A nanobody against a DUF2493 domain-containing protein from Xanthocytophaga

The starting design was a nanobody that sat across helices, strands and loops of its target, a DUF2493 domain-containing protein from Xanthocytophaga, using all three complementarity-determining regions (CDRs) and some framework. None of these binders was made or assayed, so every structure and outcome is a prediction.

Target sequence: MRLAITGSRSIQECAELQEELERLPITEMIHGGAAGVDQLAAAWAISKGIKVTEIKPDYTTYGAGAPHIRNSEIVKQADKVLACWDGESKGTASTIKKAEANGKLLKVITYKPEKQIEQPPEQLELW

Starting nanobody: QVQLQESGGGLVQPGGSLRLSCAASGTTIRENPMGWYRQAPGKERELVASIVTESLIIYAESVEGRFTISRDNVKNTLYLQMNSLKPEDTAMYYCRDGYYDSWGQGTQVTVSS

The two are predicted to dock like this:
Amino acid sequence: MRLAITGSRSIQECAELQEELERLPITEMIHGGAAGVDQLAAAWAISKGIKVTEIKPDYTTYGAGAPHIRNSEIVKQADKVLACWDGESKGTASTIKKAEANGKLLKVITYKPEKQIEQPPEQLELW
Amino acid sequence: QVQLQESGGGLVQPGGSLRLSCAASGTTIRENPMGWYRQAPGKERELVASIVTESLIIYAESVEGRFTISRDNVKNTLYLQMNSLKPEDTAMYYCRDGYYDSWGQGTQVTVSS
């Protein structure tokens, strides 16, 4: 199974994510190269010898629309999408909606990190 | 083994209402993305509505404001209330459990004069 991972940048650890990944027959992991969930999943996949594919936004070609195009490409290449979401990040919510619309959303793990990991008032996730 | 059983479809006049039900067994629908999809003859299956999490509900633009998805976690049943029905809503309606990628057999909705 080609599994895409999407999730909030604010999530620096998530035991439930690792538990789900251990259950799934993953042959390739696809992610967007963002902080947080993407890096947790990529590190896990590398430790298991699973092929990792990173799809970054192409700002040169698409400008401000690049994250949207990248997220659509991630959903297109994957067989299933697994999300780990803080309940707030809009980029993750957008990818969840794309995956569900295409019948590819497997699960959303909702996890809110503890307050020790503060987001500055002006910090925003890319969409 | 996951089983999904849809019911509540039928023939209705434009402007009418129907309520679809999807009874689930072998899964706890509260924990999974649960959705309604539809397929008209000659068209691809499309998402109608989904409860993805407690706080994230998705509707197709074509049904927003007319359809309401809900669930009863005690009865393990997913619902679709369809109001102000239009001929364009005519399709086979399917319930889906996203985690197991499981589909029901479908229930036909026909909106015709």

Residues are numbered sequentially along each chain, not by an antibody scheme. CDR1 lay against target Leu105, Leu106 and Lys107. CDR2 covered target Trp85, Ile96, Lys97 and Val108, and binder Ser50 hydrogen-bonded to target Glu100. CDR3 reached target Glu20 and Lys80.

The first variant had glutamate in place of Tyr99, a CDR3 residue that hydrogen-bonded to target Glu20 and rested against Leu106 and Lys107. Predicted affinity fell sharply, and no reliable binding pose emerged. Losing the ring while bringing a negative charge toward target Glu20 probably did the damage.

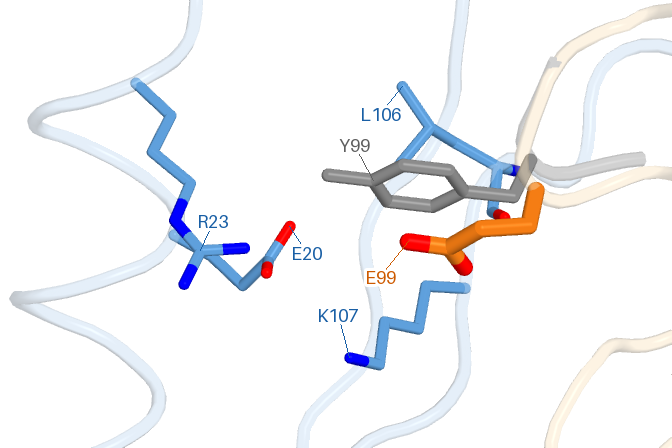
Glutamate (orange) in place of binder Tyr99 (gray) is overlaid on the earlier pose, with target Glu20, Arg23, Leu106 and Lys107 in blue. In every panel, a dashed line is a polar contact in that particular model; the text counts only contacts that most of the models share.

Next came isoleucine in place of Ser55, a CDR2 residue that only grazed target Trp85. The modelled interface improved. The isoleucine packed against target Trp85 and Gly87, probably burying nonpolar surface that the small, polar serine had left open. This became the best design so far.

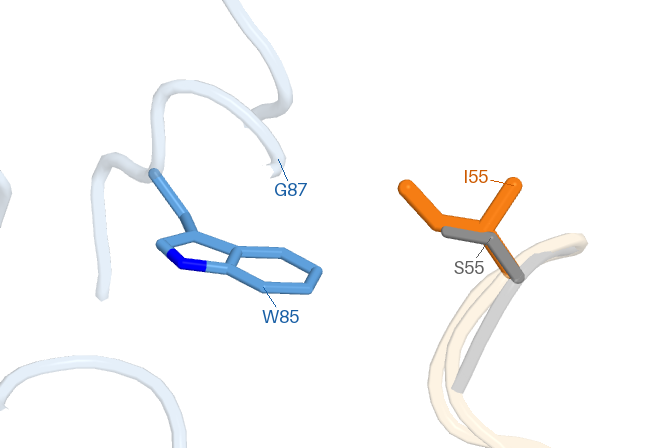
Isoleucine in place of binder Ser55 is shown with target Trp85 and Gly87.

That design then received asparagine in place of Gly98, which lay in CDR3 and brushed target Leu105 and Leu106. The mutation was disfavored by the calculation and dropped. Asparagine hydrogen-bonded to target Glu100 and the Leu105 backbone, but framework Tyr37 and Leu47 lost contacts with target Glu100, Ala101 and Gly103. The new bonds apparently did not repay those losses.

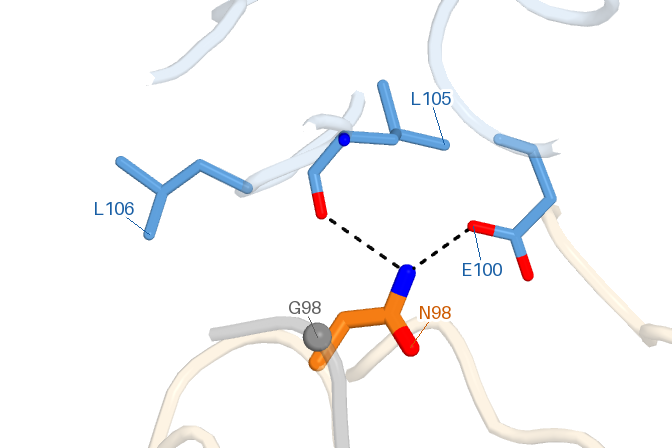
Asparagine in place of binder Gly98 is shown with target Glu100, Leu105 and Leu106.

Another variant combined methionine in place of Ile58, aspartate in place of Tyr99 and valine in place of Asp101. In CDR2, Ile58 had touched target Lys97 and Glu100; in CDR3, Tyr99 had bonded to target Glu20 and Asp101 had formed a salt bridge with target Lys80. The variant was far inferior by the score and could not be placed with confidence. An acid at position 99 was again a suspect, though any of the mutations could have contributed.

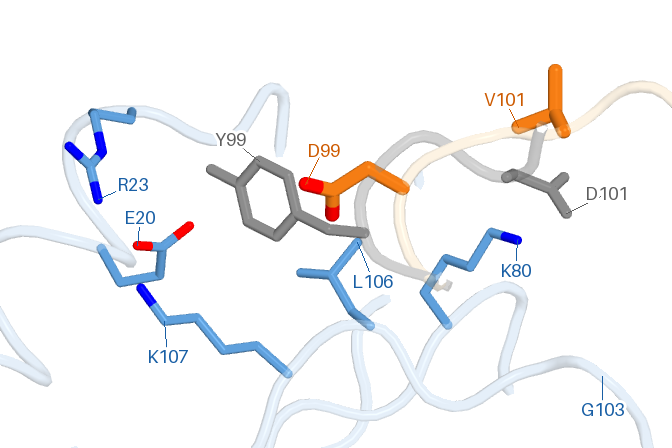
Aspartate and valine in place of binder Tyr99 and Asp101 are overlaid on the earlier pose near target Glu20, Lys80 and Lys107.

Glycine in place of Pro33 in CDR1 came with leucine in place of Ser50 and valine in place of Leu56 in CDR2. The proline had lain along target Leu105 to Lys107, the serine had bonded to target Glu100, and Leu56 had met target Trp85 and Ile96. Predicted affinity was much lower, with no dependable pose. Trimming two packing residues and removing a hydrogen-bonding hydroxyl plausibly combined to loosen the fit.

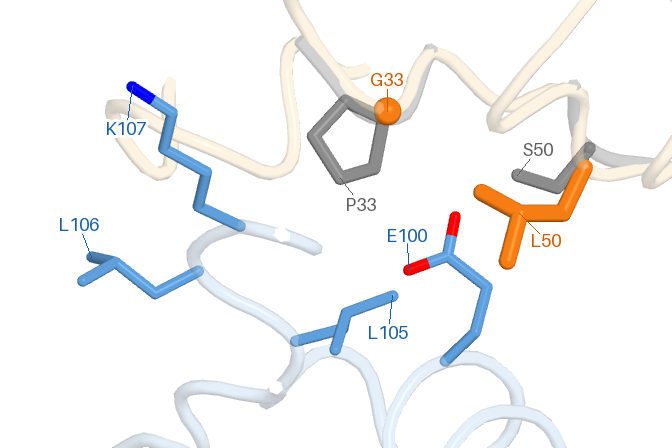
Glycine and leucine in place of binder Pro33 and Ser50 are overlaid on the earlier pose near target Glu100 and Leu105 to Lys107.

The next variant had tyrosine in place of Ile29, valine in place of Pro33 and asparagine in place of Gly98. Ile29 in CDR1 had no lasting contact, while the proline pressed on the target's Leu105 stretch and the glycine skimmed it. Predicted affinity rose, and all three mutations were carried forward. The nanobody shifted, Val33 met target Leu105, Asn98 bonded to target Glu100 and the Leu105 backbone, and Tyr29 found no steady partner. Because asparagine alone had been disfavored, its value seemed to depend on its companions, perhaps through the shift.

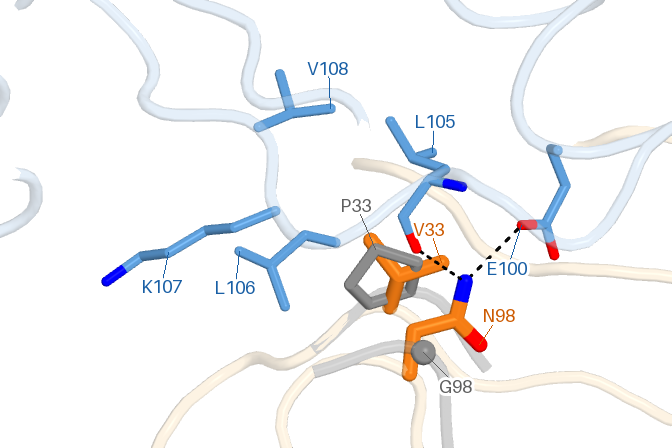
Valine and asparagine in place of binder Pro33 and Gly98 appear with target Glu100 and Leu105 to Val108.

Isoleucine in place of Val33, which touched target Leu105, was paired with leucine in place of Asp101, the salt-bridge partner of target Lys80. The modelled interface deteriorated badly. Isoleucine also reached target Lys107 and leucine lay against Lys80, but the salt bridge vanished, as did a hydrogen bond from binder Tyr37 to target Glu100. Extra packing apparently could not replace those polar links.

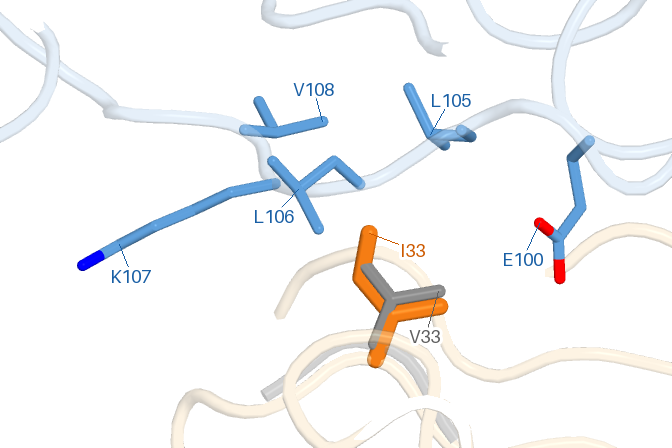
Isoleucine in place of binder Val33 appears with target Glu100 and Leu105 to Val108.

Within CDR3, tyrosine in place of Arg96 accompanied leucine in place of Tyr99. The arginine had bonded to the backbone of target Gly103, close to the similarly charged Lys80, and Tyr99 had spanned target Glu20, Leu106 and Lys107. The calculation strongly disfavored the pair and gave no trustworthy pose. Any relief of repulsion was probably outweighed by the loss of the original hydrogen bonds and packing.

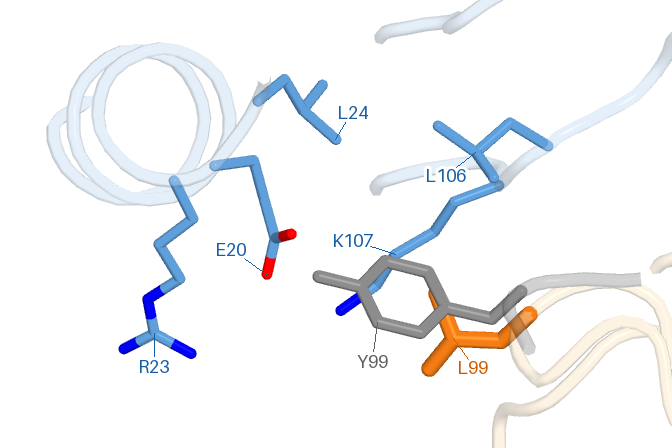
Leucine in place of binder Tyr99 is drawn with target Glu20, Leu24, Leu106 and Lys107.

Proline in place of Val33, serine in place of Ile55 and glycine in place of Asn98 restored three starting residues. The valine had touched target Leu105, the isoleucine Trp85 and Gly87, and the asparagine Glu100 and Leu105. This variant was inferior by the score. In a shifted pose, proline regained its broader contact, but serine made no steady one, the asparagine's bonds disappeared and binder Leu56 left target Ile96. The losses presumably exceeded the gains.

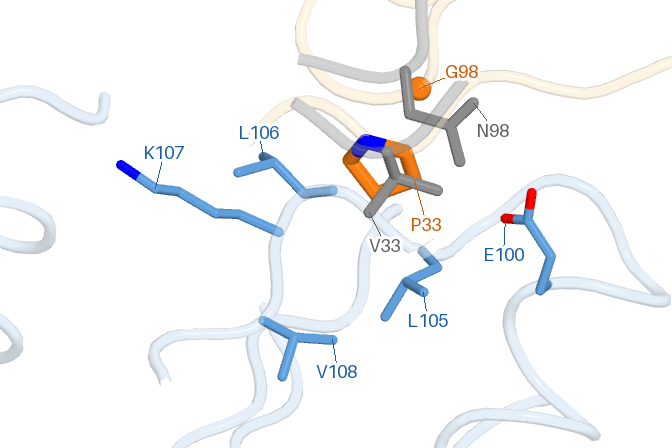
Proline and glycine in place of binder Val33 and Asn98 are drawn with target Glu100 and Leu105 to Val108.

Alanine in place of Val33, isoleucine in place of Val52 and glycine in place of Asn98 followed. All three old residues had contacted target Leu105, with Val52 of CDR2 also touching target Val108 and Asn98 bonding to target Glu100. Predicted affinity fell steeply. The pose moved and Ile52 reached target Ile96, Glu100 and Leu105, but alanine and glycine made only glancing contact, and binder Tyr99 stopped packing against target Glu20. Shrinking both residues probably left the center underfilled.

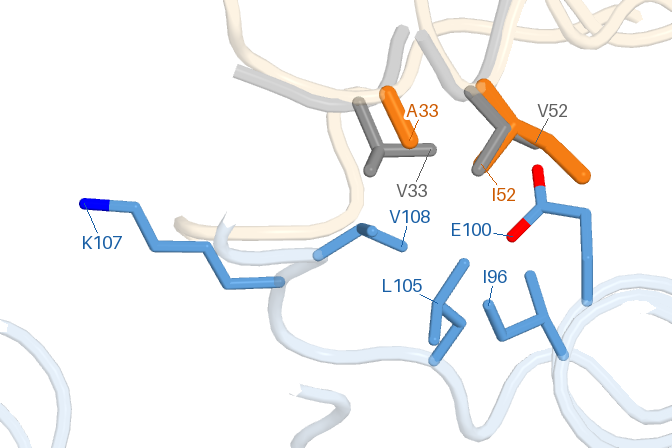
Isoleucine and alanine in place of binder Val52 and Val33 are shown with target Ile96, Glu100, Leu105 and Val108.

Tryptophan in place of Val33 was combined with serine in place of Asn98 and arginine in place of Tyr99, changing residues that engaged target Leu105, Glu100 and Glu20, respectively. The result was far inferior by the score. Tryptophan bonded to target Glu100 and lay against Leu105 and Leu106, but the nanobody moved and neither new CDR3 residue held a contact. The large ring may have displaced CDR3, or the loop may simply have lost its anchors.

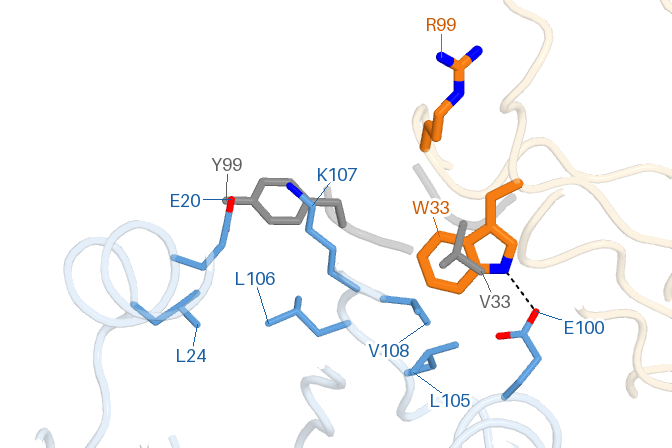
Tryptophan and arginine in place of binder Val33 and Tyr99 are shown with target Glu20, Glu100 and Leu105 to Val108.

Threonine in place of Asn98 changed only the residue bonding to target Glu100 and the Leu105 backbone. Predicted affinity was much lower. Threonine touched target Leu105 but made neither bond, and binder Ile55 lost target Gly87. In this setting the asparagine's amide seemed important, offering a reach and geometry that the shorter, branched threonine lacked.

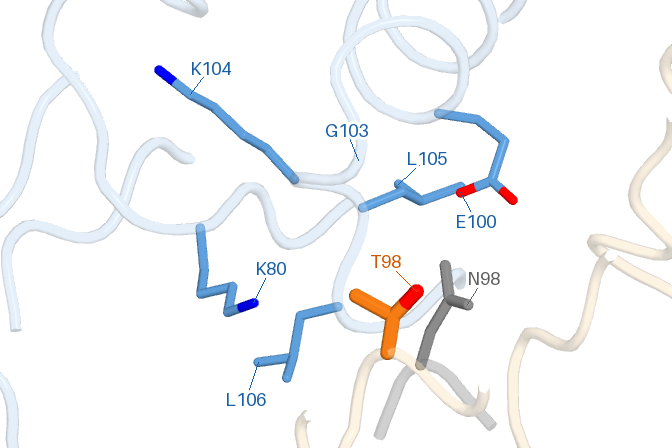
Threonine in place of binder Asn98 appears with target Glu100, Leu105 and Leu106.

Leucine in place of Glu31, a CDR1 residue without a steady partner, came with isoleucine in place of Val52, which touched target Leu105 and Val108. The calculation favored this variant, making it the best design so far. Ile52 kept those contacts and added target Ile96 and Glu100, while Leu31 remained unengaged. A shift brought binder Arg30 against target Arg23 and binder Asn32 against target Lys107, although binder Tyr37 and Arg96 lost hydrogen bonds. Fuller nonpolar packing by isoleucine was a likely cause, but neither mutation was tried alone.

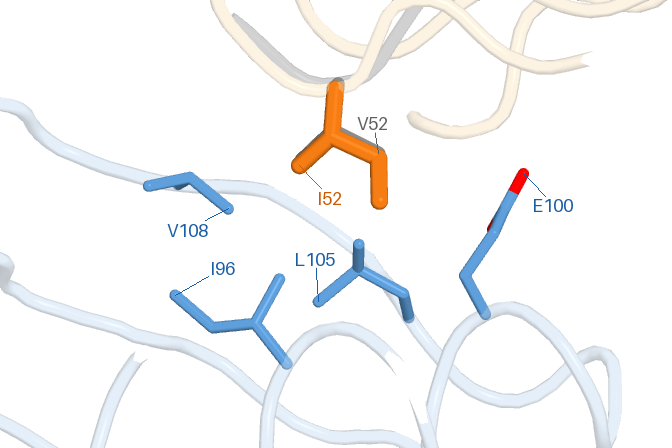
Isoleucine in place of binder Val52 appears with target Ile96, Glu100, Leu105 and Val108.

Glutamine in place of Arg30 was paired with phenylalanine in place of Thr53. The arginine had leaned on target Arg23 despite their like charges, and the CDR2 threonine had touched target Trp85 and Val108. The modelled interface deteriorated severely. Neither new residue kept a contact in the altered pose, and binder Ile52 lost target Ile96 and Glu100. The phenyl ring may have been too bulky for the threonine's niche.

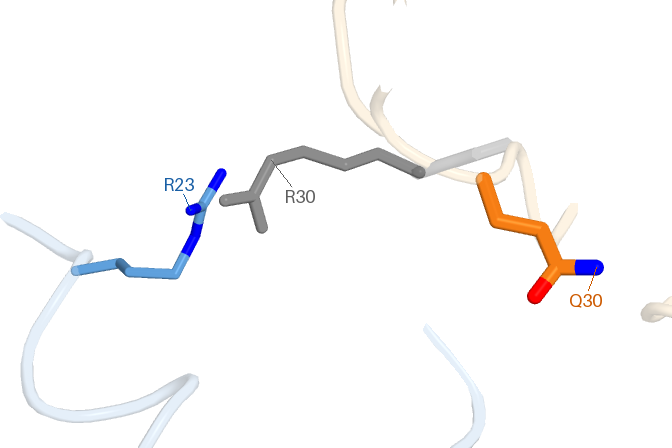
Glutamine in place of binder Arg30 is drawn with target Arg23.

Glycine in place of Asn98 and glutamate in place of Tyr99 changed the CDR3 partners of target Glu100 and Glu20. Predicted affinity fell. Glycine only skimmed the target, while glutamate sat near the negative target Glu20 but formed a salt bridge with Lys107 and a backbone hydrogen bond with Leu106. These links, and restored bonds from binder Tyr37 to target Glu100, may have cushioned a mutation that had cost the starting design a reliable pose.

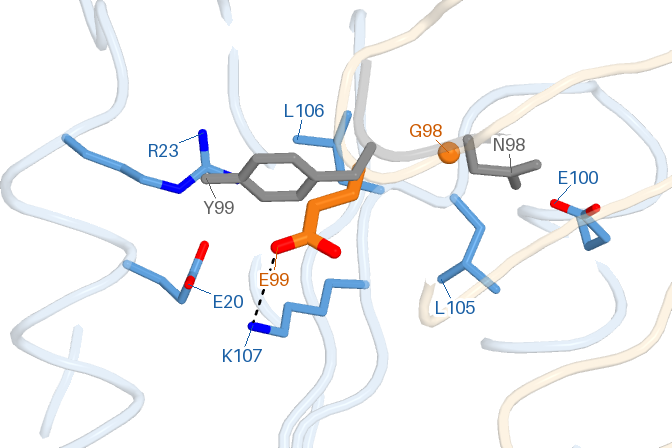
Glycine and glutamate in place of binder Asn98 and Tyr99 are drawn with target Glu20, Glu100 and Leu105 to Lys107.

Methionine in place of Val33, asparagine in place of Arg96 and phenylalanine in place of Tyr99 were tried together. The valine had touched target Leu105, the arginine had sat near Lys80, and the tyrosine had bonded to Glu20. The variant was heavily disfavored by the calculation, and its pose was uncertain. The missing tyrosine hydroxyl may have mattered, but there were no reliable contacts to explain the result.

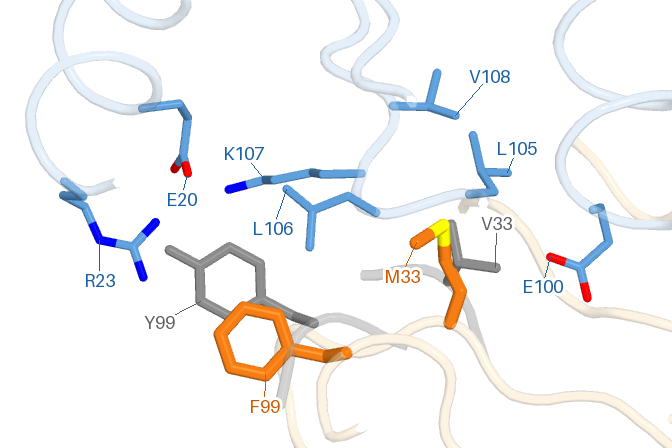
Methionine and phenylalanine in place of binder Val33 and Tyr99 are shown with target Glu20, Glu100 and Leu105 to Val108.

The best design overall carried Tyr29, Leu31, Val33, Ile52, Ile55 and Asn98. It was far superior to the start by the score, and its interface was predicted with confidence.

Final nanobody: QVQLQESGGGLVQPGGSLRLSCAASGTTYRLNVMGWYRQAPGKERELVASIITEILIIYAESVEGRFTISRDNVKNTLYLQMNSLKPEDTAMYYCRDNYYDSWGQGTQVTVSS

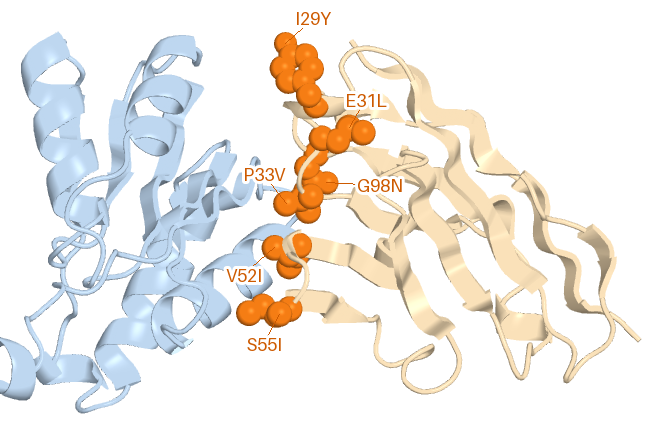
The final complex is shown with the target in pale blue, the binder in pale orange and the mutated side chains as orange spheres.

Taken together, the predictions favored aliphatic side chains in CDR2 over the target's Trp85, Ile96, Leu105 and Val108 patch: isoleucine at binder position 55, the only gain isolated by a single mutation, and probably at 52, alongside the retained Thr53 and Leu56. They favored hydrogen-bond donors around target Glu100, supplied by binder Ser50 and Asn98, although asparagine was preferred only after Val33 and Tyr29 arrived. At binder position 99 they favored tyrosine, which could both bond to target Glu20 and pack against Leu106 and Lys107.

Every variant that replaced binder Tyr99 was disfavored, as was threonine at 98. Less certainly, because the mutations came in groups, the predictions argued against nonpolar residues at binder positions 50 and 101, very small or large ones at 33, a bulky ring at 53, and replacing Arg30 or Arg96 merely because a like charge lay nearby.